Biochemist: Which surface of the target, an 8-oxo-dGTP diphosphatase from Imperialibacter, does this nanobody cover?

Target: MLSVVCAIIISGSKILVTKRPAHKKEGLKWEFPGGKVEPGETEQEALTREIREELSIEVSPTEKIGTVSIEVPRIDLTAWNCRWISGDVHLTEHLAFDWVDFNNMEALELSRADVLLIPQIKSYIEDFVS

Starting nanobody: QVQLQESGGGLVQPGGSLRLSCAASGSIGSIHKMGWYRQTPGNQRELVATIRSDGRTKYADSLKGRFTISRENAENTVYLQMNSLKPEDTAIYYCKYLITLSNGNLVPYWGQGTQVTVSS

A model of the two together, with the target as the first chain:
């Protein structure tokens, strides 16, 4: 079973999404940026490392939003609200990034696991701002 | 950087009152919402009350008007007035601020918690 983390970076009503490379599984789909938790890392350490590597920005995970699971292969995907500490986005692996309104997330072609996160992210943000 | 300073917790007799305070300092953008949560051992944090920048408040249903949240407009400080305290109110009370940083990022900050103990 793999533990994967992703960053939810919120600005106004928008969330940062990134577009997967064409050659990868589910290529050209959008995702919340992140990656696998390596042996000896906490979820927070892994997320900080992945975002630095992928987006060239420094983030600090603030709180867990939710976890979803898929079965083939068995993966737990956990979303964290992330504080954007410093830096400007410069992509190293992804094809593009965008800021998408959380109310429009269902219209975006997201990877399978990320689609499952949408209800928890929407509920979180609605509680966040209400 | 934003820091939250909680104060006002302590030991109180049943039926007594306490007023909790939480002041925010540092490079604060804009404060959208402030609130109080509480936690007992072995349980998740639960909402006590929130107050929005527009003044709208929300309370946990179970508190039945015993607690009042308020803020001072110029102080970046939120208060929780707790009256008619009961032993079941014993918990660690945490403040939470929801802040928009100067770069536009919307993030939560949590205080370190202050213990409230209501002796039976």
């Amino acid at each position: 079973m793999l533990s994967v983390v992703c960053a939810i970076i919120i600005s106004g009503s928008k969330i940062l999404v990134t577009k997967r490379p064409a050659h990868k599984k589910e290529g050209l789909k959008w995702e919340f940026p992140g990656g696998k938790v390596e042996p000896g890392e906490t979820e927070q350490e892994a997320l900080t490392r992945e975002i630095r590597e992928e987006l060239s920005i420094e983030v600090s995970p603030t709180e867990k939003i939710g976890t979803v699971s898929i079965e083939v292969p068995r993966i737990d995907l956990t979303a964290w609200n992330c504080r954007w500490i410093s830096g400007d986005v410069h992509l190293t692996e992804h094809l593009a990034f965008d800021w998408v309104d959380f109310n429009n997330m269902e219209a975006l072609e997201l990877s399978r696991a990320d689609v499952l996160l949408i209800p928890q992210i929407k509920s979180y943000i609605e509680d966040f701002v209400s | 950087q934003v820091q939250l300073q909680e104060s006002g917790g302590g030991l109180v007799q049943p039926g007594g009152s306490l007023r909790l305070s939480c002041a925010a300092s540092g490079s604060i953008g804009s404060i959208h919402k402030m609130g109080w949560y509480r936690q007992t051992p072995g349980n998740q944090r639960e909402l006590v009350a929130t107050i929005r920048s527009d003044g709208r408040t929300k309370y946990a249903d179970s508190l039945k008007g015993r607690f009042t949240i308020s803020r001072e407009n110029a102080e970046n400080t939120v208060y929780l007035q707790m009256n008619s305290l009961k032993p079941e109110d014993t918990a660690i009370y945490y403040c939470k601020y929801l802040i928009t940083l100067s770069n536009g990022n919307l993030v939560p900050y949590w205080g370190q918690g202050t213990q409230v103990t209501v002796s039976s």

Structural biologist: It covers the target's strand residues I9 to S11, T62, E63 and N81 to W84, plus the C-terminal helix around F128, mostly using CDR3. Numbering is sequential along each chain, without an antibody scheme. All structures and outcomes here are computed, not measured.

Biochemist: Binder G104 hydrogen-bonds through its backbone to target S11, L106 pairs backbones with target I10 and touches I10 and F128, and V107 rests on target R83. Does G104T+L106Y+V107E strengthen binding?

Structural biologist: No, predicted binding gets far weaker. The mutant has no reliable placement, so contacts cannot show which edit is responsible.

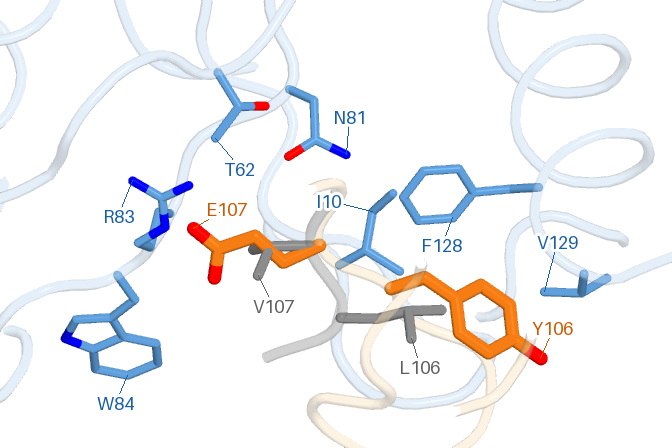
L106Y and V107E overlaid on the earlier pose, with old side chains gray, new ones orange and target residues, including I10, R83 and F128, blue. Only one of the repeated predictions is pictured each time, with dashes for its possible hydrogen bonds; the text goes by what most predictions agree on, which may be fewer bonds.

Biochemist: Binder K96 forms a salt bridge with target E63. Could K96T give a tighter hold?

Structural biologist: No, the modelled hold is looser. Threonine finds no lasting partner, and binder P108 leaves target T62 and E63, although binder N103 gains packing against target W84. Losing the charge pair probably loosens this patch.

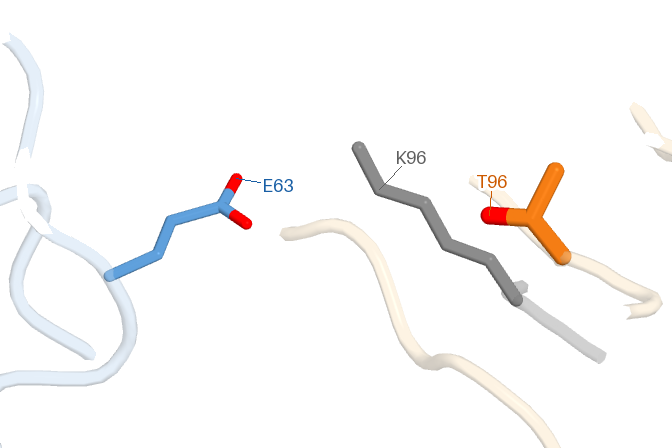
K96T beside target E63.

Biochemist: Besides that bridge, binder L101 touches target R83, while N105 bonds to the backbones of target I10 and W84 and lies against W84. Should K96R+L101I+N105T go into affinity maturation?

Structural biologist: No, it is predicted to undermine binding severely. The edits look conservative, yet no convincing complex emerges, and their effects cannot be separated.

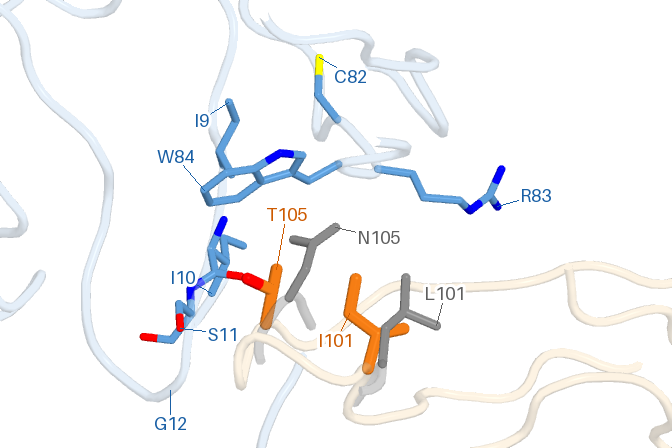
N105T and L101I overlaid on the earlier pose, near target I10, R83 and W84.

Biochemist: Predict the consequence of N105G alone, at the residue bridging target I10 and W84.

Structural biologist: Much weaker engagement is expected, with no dependable pose. Glycine removes the amide and adds flexibility, which suggests that asparagine anchors the loop to the target's backbone.

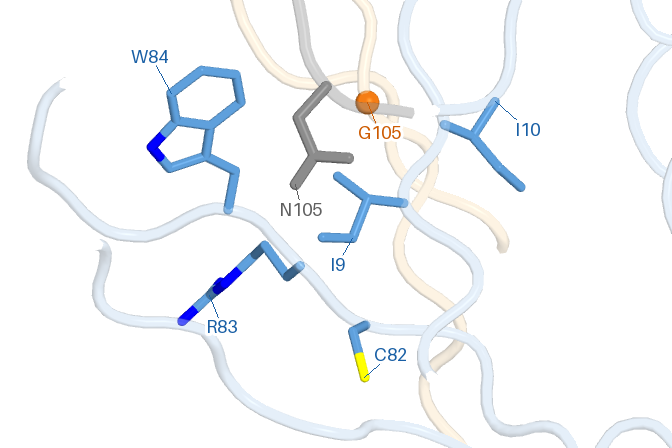
N105G near target I10 and W84.

Biochemist: Binder K33 bonds to the backbones of target D127 and F128, R52 touches target S130, and Y109 both packs against and hydrogen-bonds to target R83. Does K33R+R52K+Y109F strengthen binding?

Structural biologist: No, computed binding weakens. R33 bonds to and touches target D127 but releases F128, K52 bonds to target V129's backbone, and F109 keeps only the packing. The missing hydroxyl may matter, but this mutant doesn't isolate it.

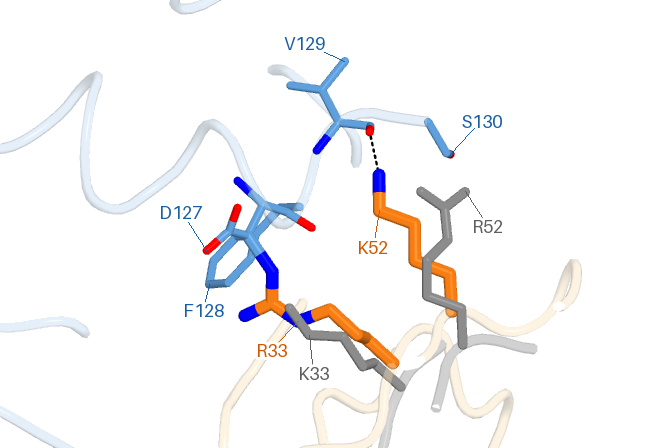
K33R and R52K beside target D127 to S130.

Biochemist: Binder L98 and P108 both touch target F128, P108 also meets target T62 and E63, and Y109 holds target R83. Could L98T+P108Q+Y109W tighten the hold?

Structural biologist: No, a far looser hold is predicted. The binder's position becomes uncertain, leaving no contacts to explain the loss.

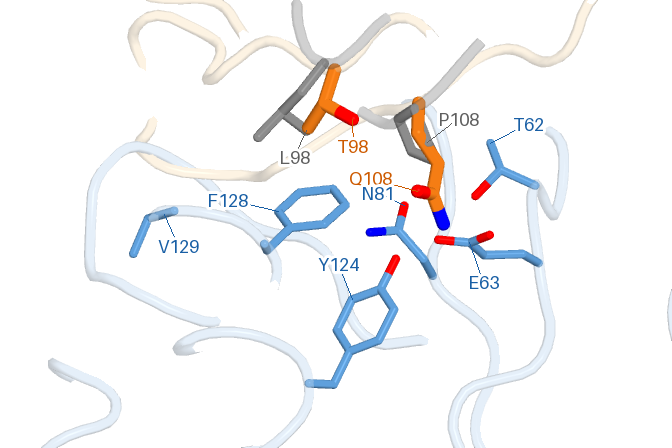
P108Q and L98T overlaid on the earlier pose, near target T62, E63 and F128.

Biochemist: Binder R52, in CDR2, leans on the target's last residue, S130. Does R52M belong in affinity maturation?

Structural biologist: It is optional; predicted binding seems unaffected. Methionine makes the same contact, so the charge is probably dispensable. The starting nanobody remains the best design so far.

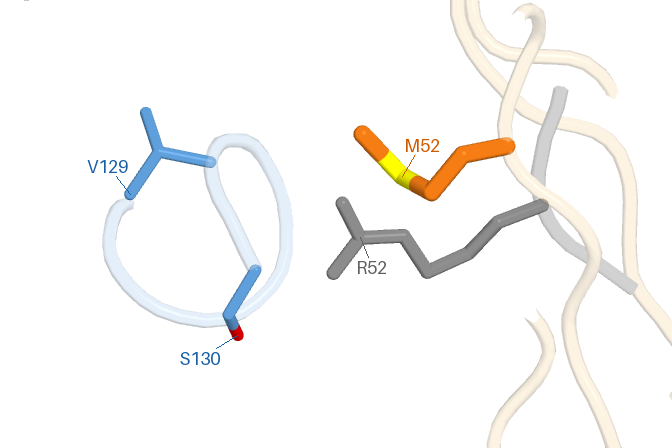
R52M beside target V129 and S130.

Biochemist: Binder P108 sits against target T62, E63 and F128. What should P108T do to engagement?

Structural biologist: It is expected to weaken it greatly. Threonine hydrogen-bonds to target T62, E63, N81 and Y124, but leaves F128, while binder G104 loses target S11 and Y109 loses target R83. Proline's rigid ring probably shapes the loop in a way that extra hydrogen bonds cannot replace.

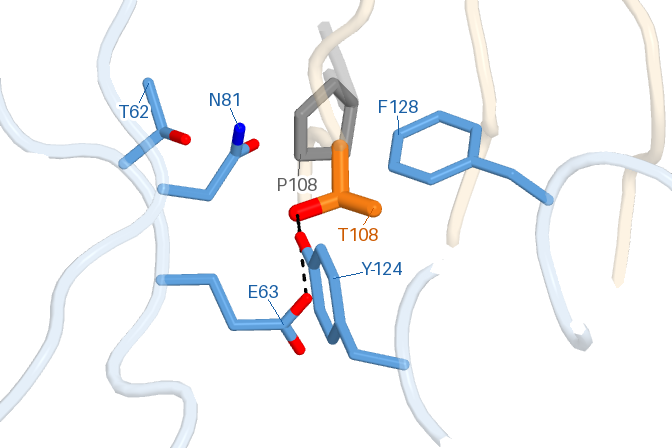
P108T among target T62, E63, N81, Y124 and F128.

Biochemist: Binder L98 touches target F128, G104 bonds to target S11, and L106 contacts target I10 and F128. Does L98N+G104K+L106T strengthen binding?

Structural biologist: Yes, predicted binding strengthens, making this the best design so far and the base for the next mutant. Those contacts persist, while N98 adds a hydrogen bond to target F128's backbone and T106 adds one to target G12's. Binder H32 gains target V129, though L101 leaves target R83. Polar side chains satisfying exposed backbone plausibly help, but no single edit can take the credit.

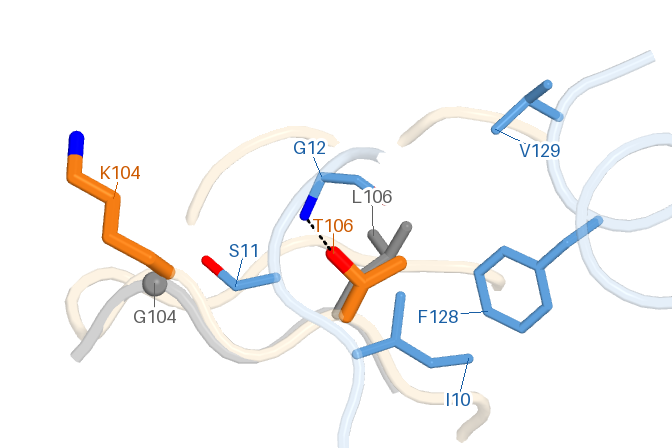
L106T and G104K near target I10, S11, G12 and F128.

Biochemist: Binder Y109 still lies against target R83 and hydrogen-bonds to it. Could Y109R give a firmer grip?

Structural biologist: No, the modelled grip loosens. The new arginine puts positive charge beside target R83, and binder P108 loses a backbone bond to that residue. Repulsion is the likely cause.

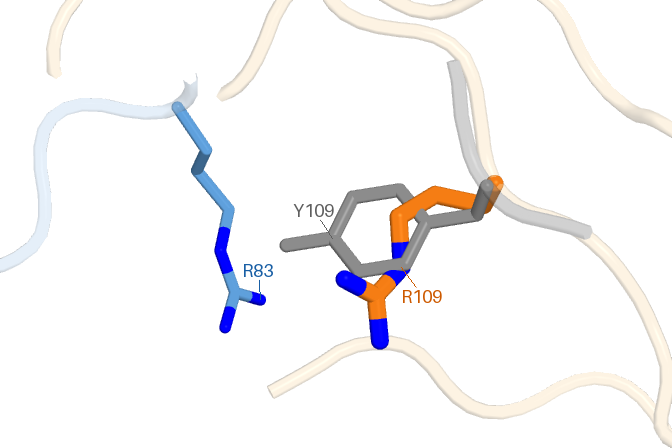
Y109R beside target R83.

Biochemist: Binder K104 bonds to target S11, N105 bridges target I10 and W84, and V107 touches target R83. Should K104R+N105Q+V107T go into maturation?

Structural biologist: Optional; computed binding is about the same, so it isn't carried forward. R104 pairs backbones with target G12, Q105 keeps target W84 and touches R83 but loses I10, and T107 adds a bond to target R83. Gains may offset losses, and glutamine does preserve an amide.

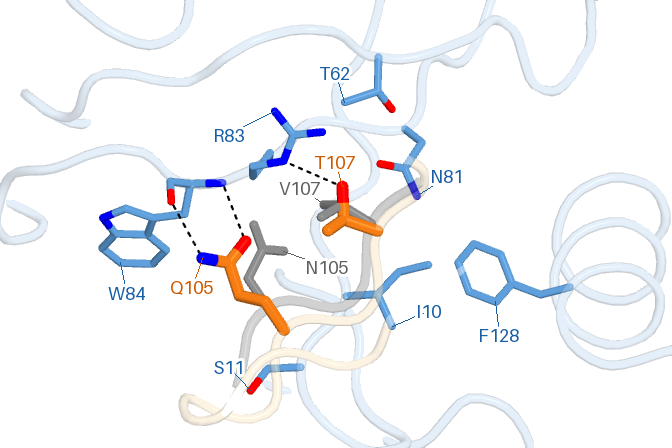
N105Q and V107T near target I10, R83 and W84.

Biochemist: Predict the effect of V107I, where the binder's valine meets target R83.

Structural biologist: Weaker engagement is the prediction. Isoleucine reaches target T62 as well, but R83 loses its backbone bond from binder P108 and its packing with binder Y109. The extra bulk may displace those neighbours.

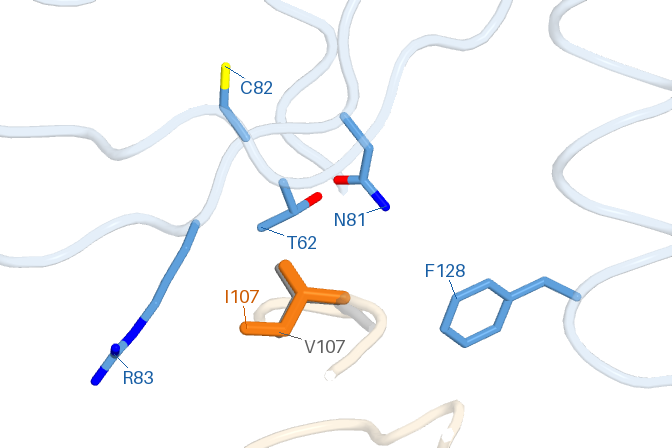
V107I near target T62 and R83.

Biochemist: Binder T106 bonds to the backbones of target I10 and G12 and touches I10 and F128. Does T106N strengthen binding?

Structural biologist: Yes, modelled binding strengthens, and this becomes the best design so far. Asparagine keeps those contacts and adds a bond from its own backbone to target N81. Binder L101 regains target R83 and V107 reaches target T62, although P108 loses its backbone bond to R83. The loop probably seats better across the strands.

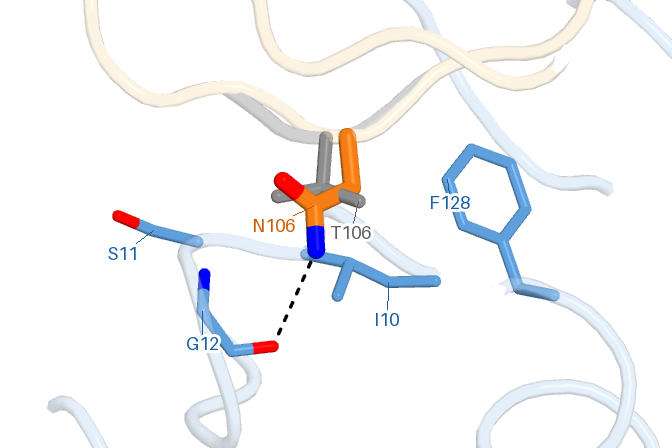
T106N near target I10, S11, G12 and F128.

Biochemist: In that design, binder K96 pairs with target E63, while L101 and Y109 contact target R83. Could K96D+L101D+Y109K tighten the hold?

Structural biologist: No, the predicted hold is far looser, with no credible arrangement. D96 would face acidic target E63 and K109 basic target R83, so repulsion is plausible, though no edit is isolated.

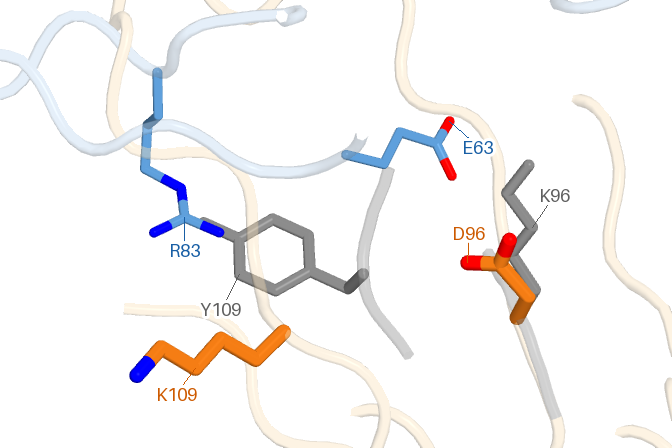
K96D and Y109K overlaid on the earlier pose, beside target E63 and R83.

Biochemist: Binder N105 still bonds to the backbones of target I10 and W84. Is N105D one for maturation?

Structural biologist: No, it is expected to undermine binding badly. Aspartate makes no stable contact, and binder L101, N103 and K104 lose their links to target R83, W84 and S11, respectively. It resembles asparagine in shape but cannot donate side-chain hydrogen bonds, which this site probably requires.

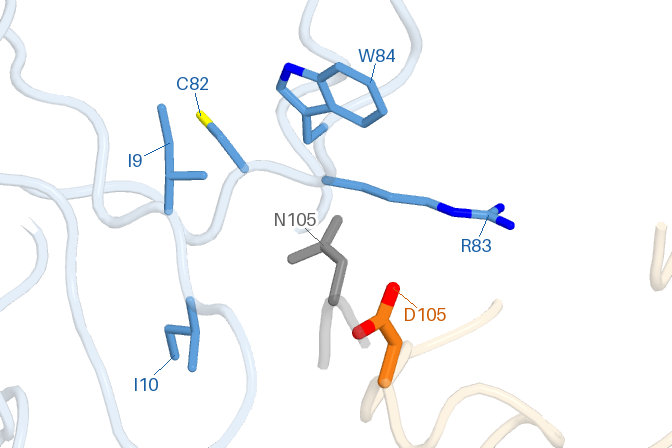
N105D near target I10, R83 and W84.

Biochemist: What do you predict for N105R, at that same link to target I10 and W84?

Structural biologist: Probably much weaker engagement, as the model finds no trustworthy pose. Arginine can donate hydrogen bonds, but may be too long or too charged to replace a neutral amide.

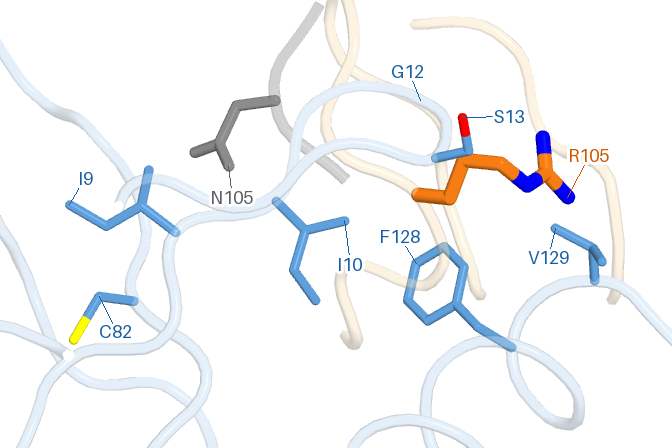
N105R overlaid on the earlier pose, near target I10, G12 and F128.

Biochemist: Binder K104 bonds to target S11, V107 touches target T62 and R83, and Y109 also holds R83. Does K104L+V107L+Y109I strengthen binding?

Structural biologist: No, computed binding gets far weaker. The complex is too uncertain for contacts to reveal why.

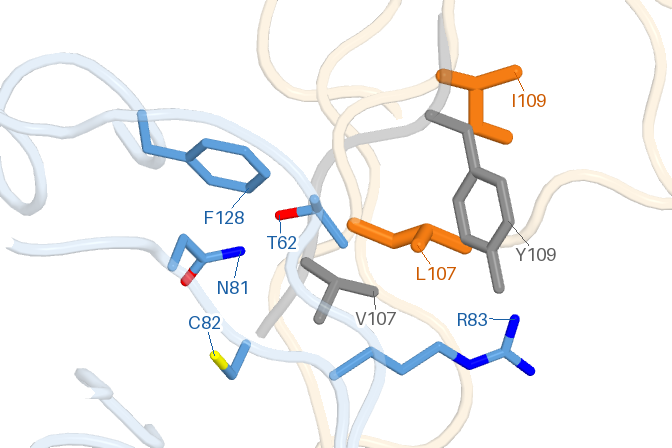
V107L and Y109I near target T62 and R83.

Biochemist: Binder K33 now salt-bridges target D127 and bonds to the backbones of D127 and S130. R52 touches target S130, and N105 links target I10 and W84. Could K33R+R52F+N105P give a tighter hold?

Structural biologist: No, a much looser hold is predicted, without a settled pose. Proline removes the side-chain amide at binder 105, which fits the earlier losses there, but the other edits may contribute.

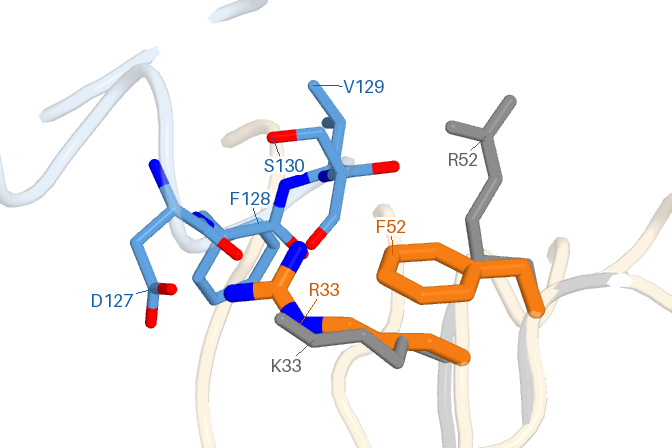
K33R and R52F overlaid on the earlier pose, beside target D127 to S130.

Biochemist: Which design comes out best overall?

Structural biologist: The one carrying L98N+G104K+L106N, with position 106 reached by way of threonine. It is predicted to bind better than the start, with a confidently modelled interface.

Final nanobody: QVQLQESGGGLVQPGGSLRLSCAASGSIGSIHKMGWYRQTPGNQRELVATIRSDGRTKYADSLKGRFTISRENAENTVYLQMNSLKPEDTAIYYCKYNITLSNKNNVPYWGQGTQVTVSS

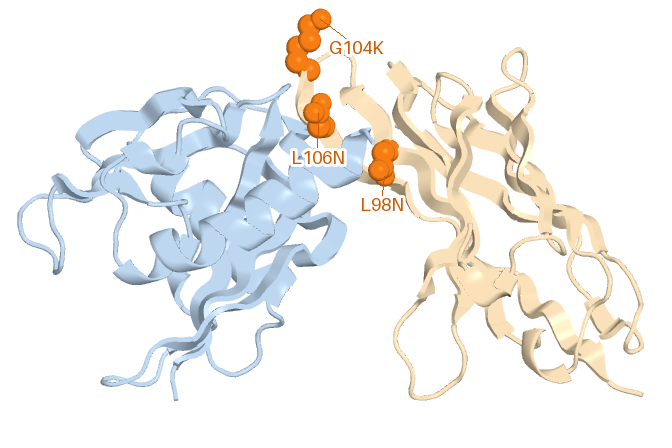
The final complex, with the target pale blue, the binder pale orange and side chains that differ from the start as orange spheres.

Biochemist: So what does this target want from a binder?

Structural biologist: The predictions favor a CDR3 that hydrogen-bonds to the target's exposed backbone. That means a neutral amide at binder 105, where asparagine bridges target I10 and W84, and asparagine at 106, beside target I10, G12 and F128. Binder N98 and K104 are supported only as part of a combination.

They also favor binder K96 opposite target E63, a compact V107 and aromatic Y109 against target R83, and P108 against target T62, E63 and F128. At the target's C-terminus, binder K33 supplies polar contacts, while position 52 accepts methionine. On the binder, avoid glycine, aspartate or arginine at 105, extra bulk at 107, replacing the proline at 108, and like charges facing target E63 or R83.